This note follows a 63-residue minibinder designed against a DUF4375 domain-containing protein from Cystobacterineae. The sequence shown may be one domain of that protein.

Target sequence: MAPEHLPIHIRNALKENRDVLPRALAGQLSFRGMLAFCGNFRIAGIATLFLTGLPEGFHRHLHCSGRAFLYYLQQAPEDALRTSQALPFFDALGAGDFDGAAGIARRSRRTWAQDVEYEEDFLFVEFLMQHFFLDASPAQGEALLERYEKALQGAEDIRLELCRALLRSHEESFNESLERFLAERRDRMEELSEGRTVADELLATEWSFSVEGLALVRLAERKSIPTEVEYLHVPSIARQRPPGPLPEDAWTRPLED

Starting binder sequence: GEEEREILKEFGLFIIDIIDYMLDYIDDHAQEAEDPEASEELYEFLEKLSFSIQQYLHKNHGV

Predicted structure:
Amino acid sequence: MAPEHLPIHIRNALKENRDVLPRALAGQLSFRGMLAFCGNFRIAGIATLFLTGLPEGFHRHLHCSGRAFLYYLQQAPEDALRTSQALPFFDALGAGDFDGAAGIARRSRRTWAQDVEYEEDFLFVEFLMQHFFLDASPAQGEALLERYEKALQGAEDIRLELCRALLRSHEESFNESLERFLAERRDRMEELSEGRTVADELLATEWSFSVEGLALVRLAERKSIPTEVEYLHVPSIARQRPPGPLPEDAWTRPLED
Amino acid sequence: GEEEREILKEFGLFIIDIIDYMLDYIDDHAQEAEDPEASEELYEFLEKLSFSIQQYLHKNHGV
Repeated sequence: MAPEHLPIHIRNALKENRDVLPRALAGQLSFRGMLAFCGNFRIAGIATLFLTGLPEGFHRHLHCSGRAFLYYLQQAPEDALRTSQALPFFDALGAGDFDGAAGIARRSRRTWAQDVEYEEDFLFVEFLMQHFFLDASPAQGEALLERYEKALQGAEDIRLELCRALLRSHEESFNESLERFLAERRDRMEELSEGRTVADELLATEWSFSVEGLALVRLAERKSIPTEVEYLHVPSIARQRPPGPLPEDAWTRPLED
Repeated sequence: GEEEREILKEFGLFIIDIIDYMLDYIDDHAQEAEDPEASEELYEFLEKLSFSIQQYLHKNHGV
């Protein structure tokens, strides 16, 4: 990691969001535009964590990502939504903002956007939303995972085992599946960098940090599933309990630094 | 050969980048569109085309 570049990545991400903020507030961003806006908060959050070694700025930026997305969802046309594009939902979870994550779950699209997303990617996120935030019964959760398995048509997908472990609150299966999920993610990131097309801000941040991994750990903890102190790309410093609810509109203030 | 496979992989990724730029352009100018219906049809076509190329790259190049 090149720590001398982290302040630049934070400044660029937050500057871009300040420039876009009036359009975000006016409801003038597309779905893709809002995802980019939220992604900048994720970049700034991880870079702040690496720069400072402190979790507060990290959690605050992730909270802003989730809350900005929730604001967008309250006014977005449903046919623009792709539930598998869930970066801000995982950011809300990573921040410990379960109320924000619940709001996102309630407003997300309940149907697979055929021809523009994989069904298994939709079902992974839809299961998490249904099981944790939308009061799905155990039978409804099982039905979603049966549909997920059929969509895979025999292909392997460790996320299905993660979902099964979460549904069943099973410690051993959860930790085995999460470790594989994170190791497979690392391998994909390493393969991607060999192509030399990865943006510098991503190499400095998400390359060695999984917000999705952090989110999955927090969901497991919410079900009282015992978790380990450390996981690959999910450092214990990021796992600290957030100090309490941040303002829902924190994402709308000028973000200095 | 292996060189040809790598070239095809690189072209596929490049085309996806171009389509992403075009989708962003359409989104940024949606309120100014002279023919909103045609603009929406083009957006939907490009989105599906991008996904089709991604499926090809996944199947044939492990991307």

The binder meets the target with two helices. Helix 1 presents a largely acidic face: D20 and D24 form salt bridges with target R32, D28 forms one with target R23, and D27 hydrogen-bonds to target S30. Among these acids, L23 rests against R32. Helix 2 supplies Y43, also against R32, and E47, which pairs with target R82 and touches target V116. Further along, K48 lies against target D115, F51 covers the target loop from D115 to Y118, and Q55 sits against Y118.

Every structure and every outcome below is computed by prediction; none comes from a laboratory assay. Each design is compared with the parent sequence, meaning the best one so far.

**Design 1: positions 31 and 48**

The replacements are Q to L at position 31 and K to I at position 48. In the parent sequence, Q31 on helix 1 only grazes target Q28, while K48 on helix 2 lies against target D115.

Predicted binding is strongly reduced, and the parent sequence stays as it is. The altered complex is not placed with confidence, so no new contacts can be read. One possible factor is that leucine offers polar Q28 a purely hydrophobic neighbor, but the two replacements cannot be separated.

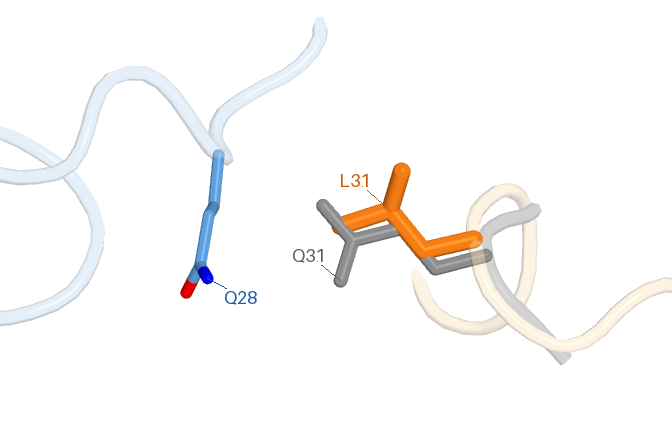
Q to L at position 31, laid onto the earlier pose, near target Q28; the old side chain is gray, the new one orange and the target blue. These views use one predicted model apiece and draw its polar contacts as dashes; the text counts only contacts that most of the models share.

**Design 2: positions 23 and 31**

Here L becomes E at position 23 and Q becomes M at position 31. L23 rests against target R32, and Q31 makes slight contact with target Q28.

The result is reduced predicted binding, so the parent sequence is kept. Again the model gives no reliable placement. Glutamate could in principle attract R32, yet any such gain does not rescue the design; the loss of leucine's hydrophobic surface may matter more.

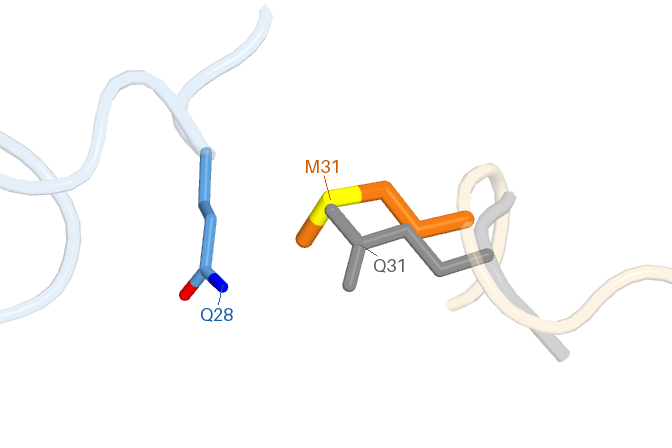
Q to M at position 31, laid onto the earlier pose, with target Q28.

**Design 3: positions 47 and 55**

Two helix 2 residues become tyrosine: E to Y at position 47 and Q to Y at position 55. E47 holds a salt bridge with target R82 and touches V116; Q55 lies against target Y118.

Predicted binding is reduced, and the parent sequence carries on unchanged. The new contacts are uncertain. Tyrosine has no negative charge with which to answer R82, a likely cost at position 47, though the share due to position 55 is unknown.

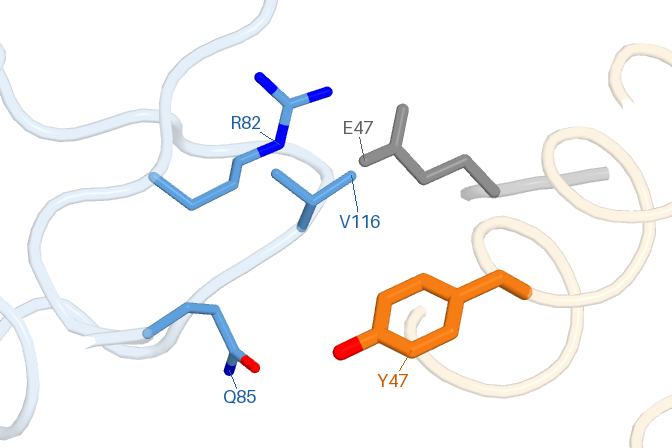
E to Y at position 47, beside target R82, Q85 and V116.

**Design 4: positions 24, 27, 43 and 51**

This design combines D to Q at position 24, D to T at position 27, Y to R at position 43 and F to H at position 51. The old residues do much of the interface's work: D24 pairs with target R32, D27 hydrogen-bonds to S30, Y43 rests against R32, and F51 spans target residues D115 to Y118.

Predicted binding falls sharply, leaving the parent sequence in place. No trustworthy set of contacts emerges. A plausible contributor is charge: the design removes an acid facing R32 and adds an arginine near that same positive residue. The effect of each replacement remains unresolved.

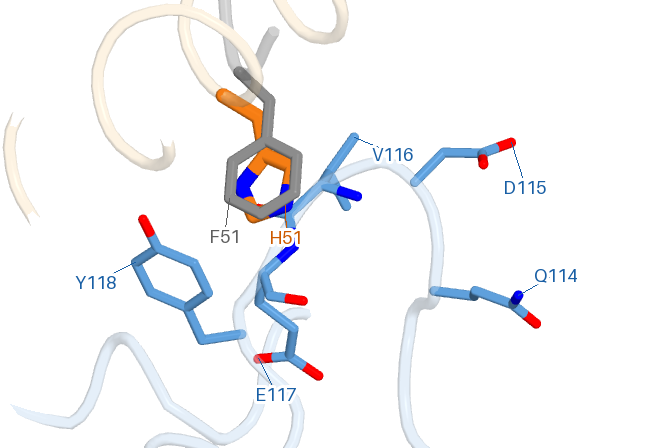
F to H at position 51, with target residues Q114 to Y118.

**Design 5: positions 28, 48, 51 and 58**

The four replacements are D to V at position 28, K to Q at position 48, F to H at position 51 and H to N at position 58. D28 forms a salt bridge with target R23, K48 lies against D115, F51 covers the D115 to Y118 loop, and H58 brushes Y118.

This combination strongly reduces predicted binding, and the parent sequence is retained. Its binding arrangement is not predicted confidently. Valine cannot replace the charge that D28 offers R23, which probably hurts, but three other changes accompany it.

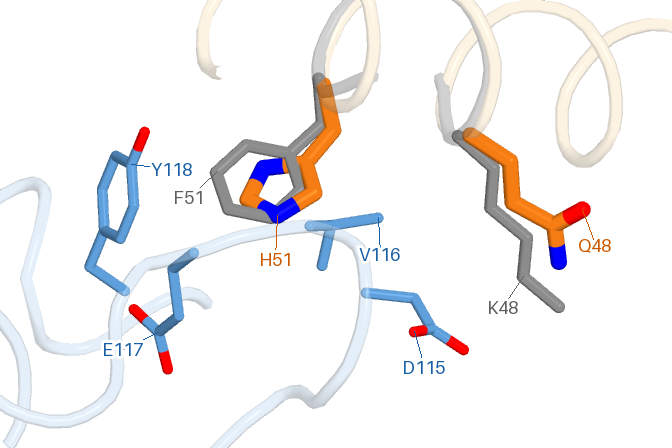
F to H at position 51 and K to Q at position 48, laid onto the earlier pose, with target D115, V116, E117 and Y118.

**Design 6: positions 23 and 47**

L to K at position 23 is joined by E to F at position 47. L23 rests against target R32; E47 pairs with target R82 and touches V116.

Predicted binding comes out reduced, so neither replacement is carried forward. The new side chains have no dependable modelled contacts. Both changes make the charge balance less favorable, since lysine brings a positive charge toward R32 and phenylalanine removes the negative one facing R82. That is a reasonable inference for the pair, not a verdict on either alone.

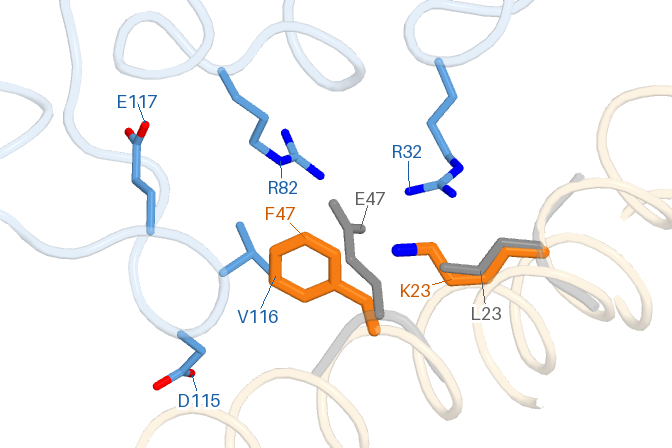
E to F at position 47 and L to K at position 23, laid onto the earlier pose, near target R32, R82, D115, V116 and E117.

**Design 7: positions 24 and 43**

These replacements are conservative: D to E at position 24 and Y to F at position 43. D24 forms a salt bridge with target R32, and Y43 lies against the same arginine.

Even so, predicted binding is reduced, and the parent sequence remains the reference. F43 keeps its contact with R32, whereas E24 has no lasting contact with the target. Glutamate carries the same charge as aspartate but is longer, so size may be what disturbs the pairing. The loss of tyrosine's hydroxyl could also contribute.

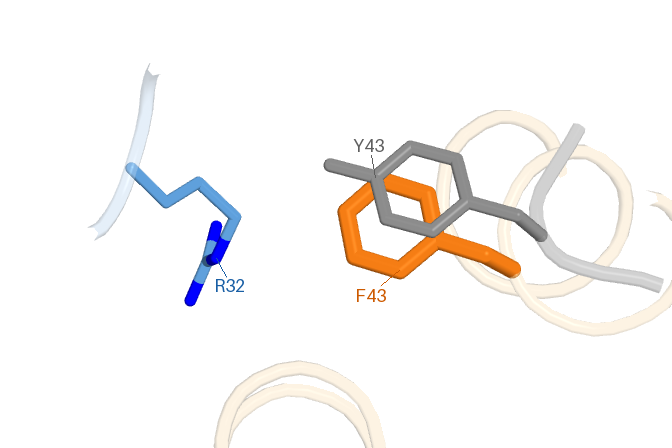
Y to F at position 43, against target R32.

**Design 8: positions 27 and 55**

D changes to M at position 27 and Q to L at position 55. D27 hydrogen-bonds to target S30, while Q55 rests against target Y118.

Predicted binding drops by a large margin, and the parent sequence is unchanged. The complex is again modelled without confidence. Methionine's side chain cannot take over the hydrogen bond to S30, a likely part of the loss; leucine's contribution at position 55 cannot be isolated.

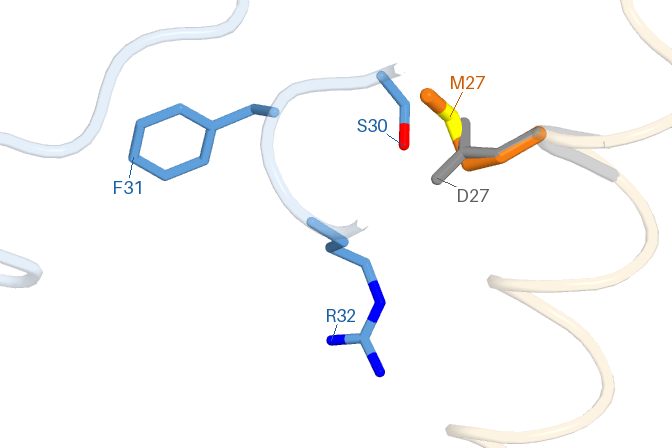
D to M at position 27, laid onto the earlier pose, with target S30, F31 and R32.

**Design 9: positions 20, 28, 48 and 55**

The replacements are D to L at position 20, D to A at position 28, K to V at position 48 and Q to W at position 55. D20 and D28 form salt bridges with target R32 and R23, respectively. K48 lies against D115, and Q55 against Y118.

Predicted binding is greatly reduced, so the parent sequence stands. There is no reliable new interface to describe. Removing two acids that face target arginines is the most straightforward suspect, although the changes at positions 48 and 55 are mixed in with it.

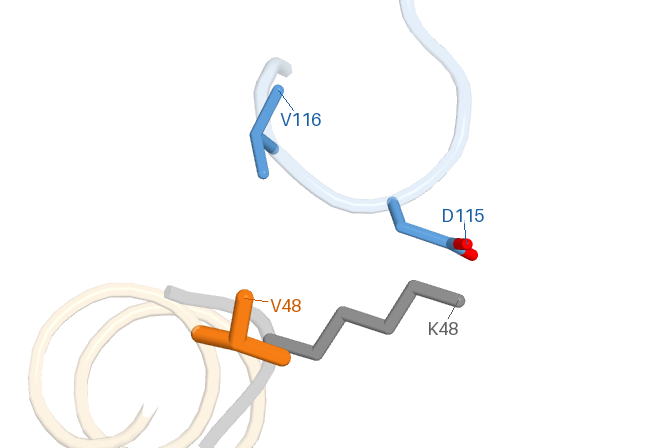
K to V at position 48, near target D115 and V116.

**Design 10: positions 23 and 24**

Neighboring residues change together: L to Q at position 23 and D to F at position 24. Both old side chains meet target R32, leucine by contact and aspartate by a salt bridge.

The outcome is a large reduction in predicted binding, and the parent sequence is kept. The model does not settle on a dependable placement. The hydrophobic residue becomes polar and the acid becomes hydrophobic, so R32 probably loses both kinds of partner at once.

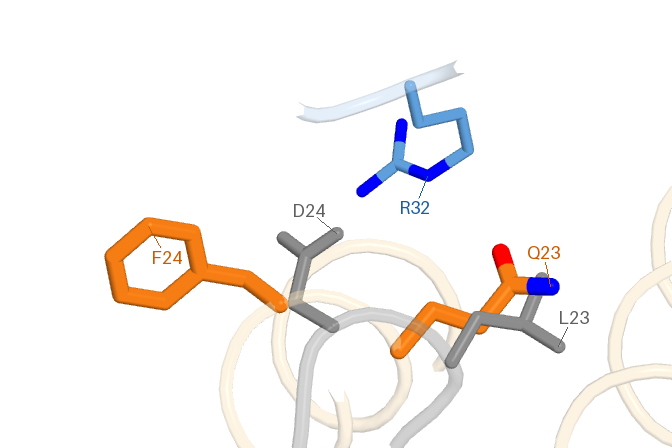
D to F at position 24 and L to Q at position 23, facing target R32.

**Design 11: positions 44 and 55**

Two lysines enter helix 2, by E to K at position 44 and Q to K at position 55. E44 has no steady contact with the target, and Q55 lies against target Y118.

Predicted binding is improved, and both replacements join the parent sequence. K44 now forms a salt bridge with target D79, while K55 keeps the contact with Y118. The new pairing of opposite charges at position 44 is a likely source of gain, but the design does not separate it from the change at position 55.

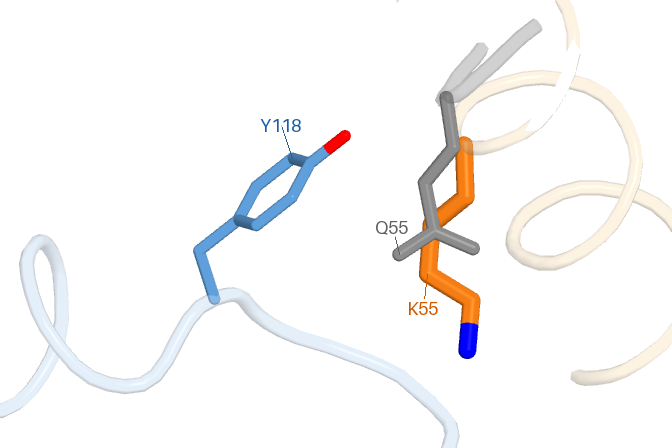
Q to K at position 55, against target Y118.

**Design 12: positions 12 and 58**

G becomes L at position 12 on helix 1, and H becomes R at position 58 on helix 2. G12 makes no steady contact with the target; H58 only brushes target Y118.

Predicted binding is improved again, and the parent sequence now includes L12 and R58. R58 lies more fully against Y118 and forms a salt bridge with target E120. L12 still does not touch the target. Arginine's size and positive charge suit these neighbors, though an indirect benefit from L12 cannot be excluded.

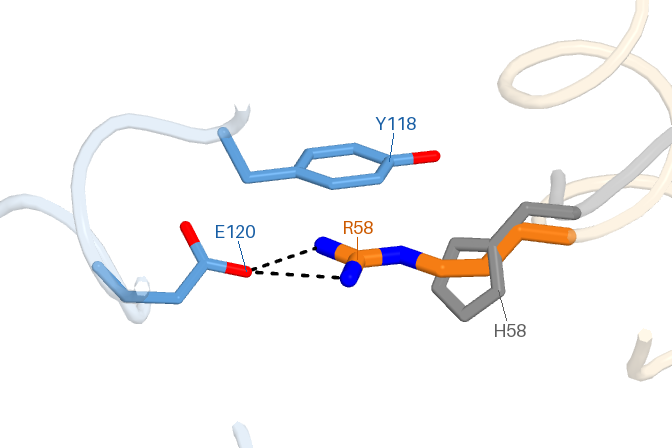
H to R at position 58, with target Y118 and E120.

**Design 13: positions 31 and 41**

Q to G at position 31 is paired with E to K at position 41. Q31 makes slight contact with target Q28, and E41 has no steady target contact.

Predicted binding is reduced, so the parent sequence does not change. Neither G31 nor K41 settles against the target. Losing the faint touch on Q28 seems a small change, and the contacts do not otherwise explain the result.

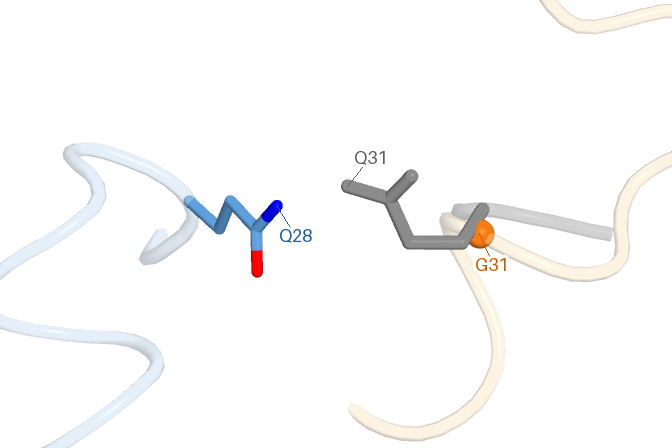
Q to G at position 31, near target Q28.

**Design 14: positions 17 and 51**

The replacements are D to T at position 17 and F to L at position 51. In the current parent sequence, D17 forms a salt bridge with target R196, and F51 spans target D115 to Y118.

Predicted binding is strongly reduced, and both replacements are dropped. T17 merely grazes target T197, and L51 keeps V116, E117 and Y118 but loses D115. Elsewhere, K9 gains a salt bridge with target E191 and L13 meets L192, but E6 comes near E191 with like charge and K44 loses D79. The lost salt bridges probably outweigh the gains.

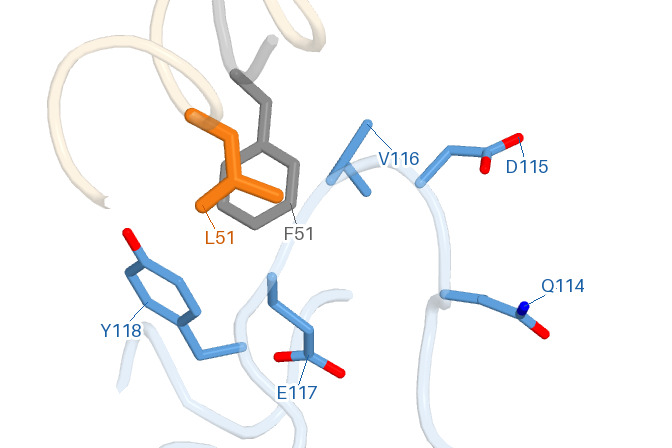
F to L at position 51, with target residues Q114 to Y118.

**Design 15: positions 13, 43, 51 and 55**

This design brings L to V at position 13, Y to L at position 43, F to E at position 51 and K to S at position 55. L13 lies against target R196, Y43 lightly touches S30 and R32, F51 covers D115 to Y118, and K55 rests against Y118.

A steep fall in predicted binding leaves the parent sequence intact. The new contacts cannot be trusted. Glutamate at position 51 would bring negative charge to a loop that already contains D115 and E117, a likely source of repulsion. The other three replacements may add to the loss.

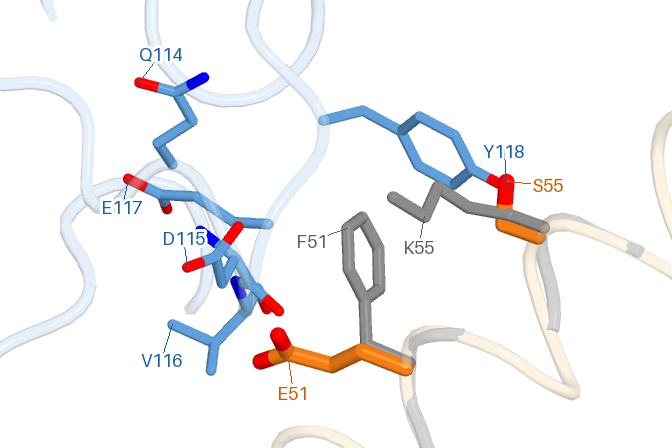
F to E at position 51 and K to S at position 55, laid onto the earlier pose, with target residues Q114 to Y118.

**Design 16: positions 28 and 48**

D to E at position 28 is combined with K to D at position 48. In the current parent sequence, D28 only grazes target R23, and K48 lies against D115.

Predicted binding is much reduced, and the parent sequence is retained. E28 still grazes R23, while D48 leaves D115 and barely meets V116. K9 and R58 gain salt bridges with target E191 and D121, and the backbone of K55 hydrogen-bonds to Y118, but K44 loses D79. Repulsion between D48 and D115 is a plausible cause of the decline.

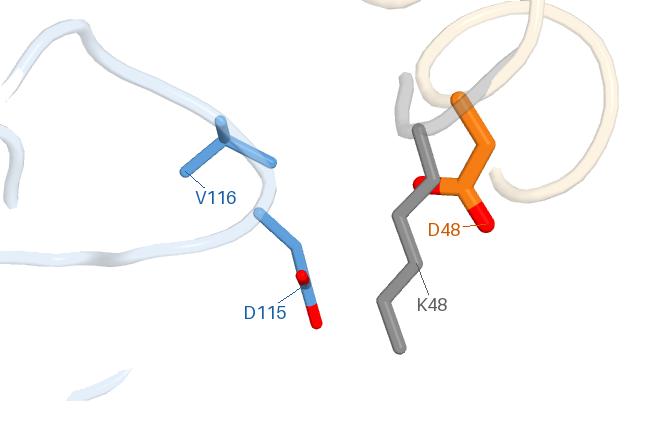
K to D at position 48, near target D115 and V116.

**Design 17: positions 1, 5, 38 and 48**

The four replacements are G to N at position 1, R to K at position 5, A to E at position 38 and K to I at position 48. The first three old residues have no steady target contact; K48 lies against target D115.

Predicted binding is improved, and all four replacements enter the parent sequence. I48 keeps the contact with D115, N1, K5 and E38 remain away from the target, and E47 no longer touches V116. These contacts do not explain the gain, which belongs to the four replacements as a group.

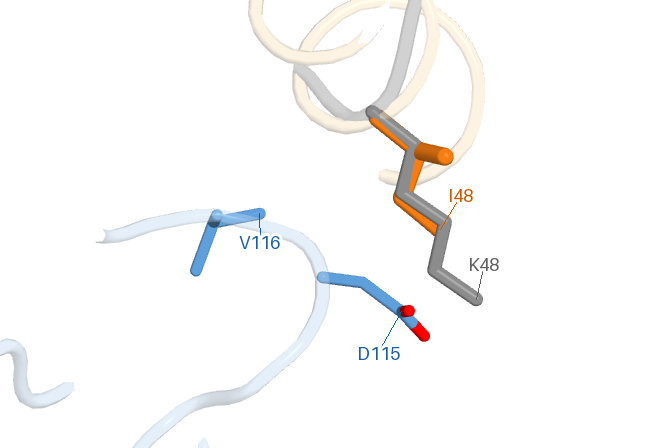
K to I at position 48, with target D115 and V116.

**Design 18: positions 44 and 55**

K changes to F at position 44 and to R at position 55. K44 holds the salt bridge with target D79, and K55 lies against target Y118.

Predicted binding is strongly reduced, so both lysines stay in the parent sequence. F44 only grazes target R82 and V116, R55 retains the contact with Y118, and E47 regains V116. The missing positive charge opposite D79 is the likeliest cause, although the arginine may also play a part.

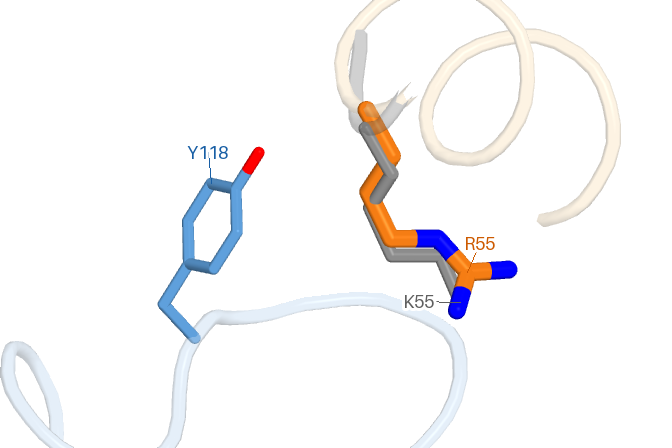
K to R at position 55, against target Y118.

**The best design and what the target favors**

The best design overall is the parent sequence left by design 17. Its predicted binding is far better than that of the starting sequence.

Final binder sequence: NEEEKEILKEFLLFIIDIIDYMLDYIDDHAQEAEDPEESEELYKFLEILSFSIQKYLRKNHGV

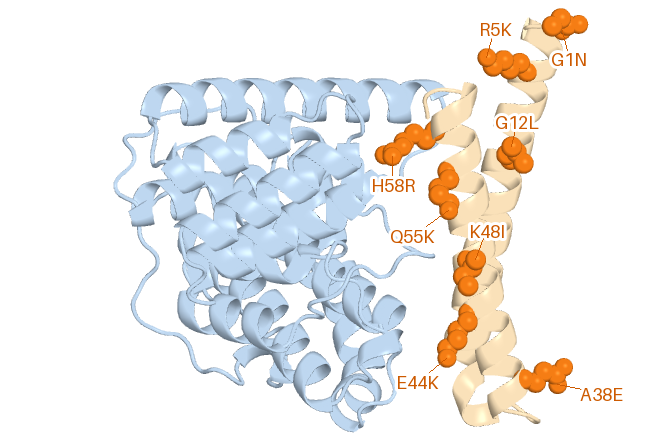
The whole final complex, with the target pale blue, the binder pale orange, and side chains that differ from the start shown as orange spheres.

The predictions favor a binder that matches the target's charges patch by patch. Facing R32 and S30, helix 1 does best with aspartates at positions 20, 24 and 27 and leucine at position 23. Every design that changes one of them loses predicted binding, including one with the longer acid at position 24. Position 47 favors glutamate opposite R82; both aromatic replacements there appear in weaker designs.

Further along helix 2, the preference turns to positive charge: lysine at position 44 for D79, and arginine at position 58 for E120 and Y118. Lysine also serves well at position 55 beside Y118. Arginine there keeps the contact, and its only test is confounded by the loss of K44.

Phenylalanine at position 51 is the broad contact for the D115 to Y118 loop, and histidine, leucine and glutamate all occur in much weaker designs. Position 48 is less clear. Isoleucine appears in both a much weaker design and an improved one, so its value seems to depend on its companions, while an acid beside D115 looks unwise.

What to avoid, then, is removing the acids that face target arginines, placing positive charge against R32, or adding negative charge near D115 and E117. Because every design combines replacements, these are preferences drawn from groups of changes, not measured effects of single residues.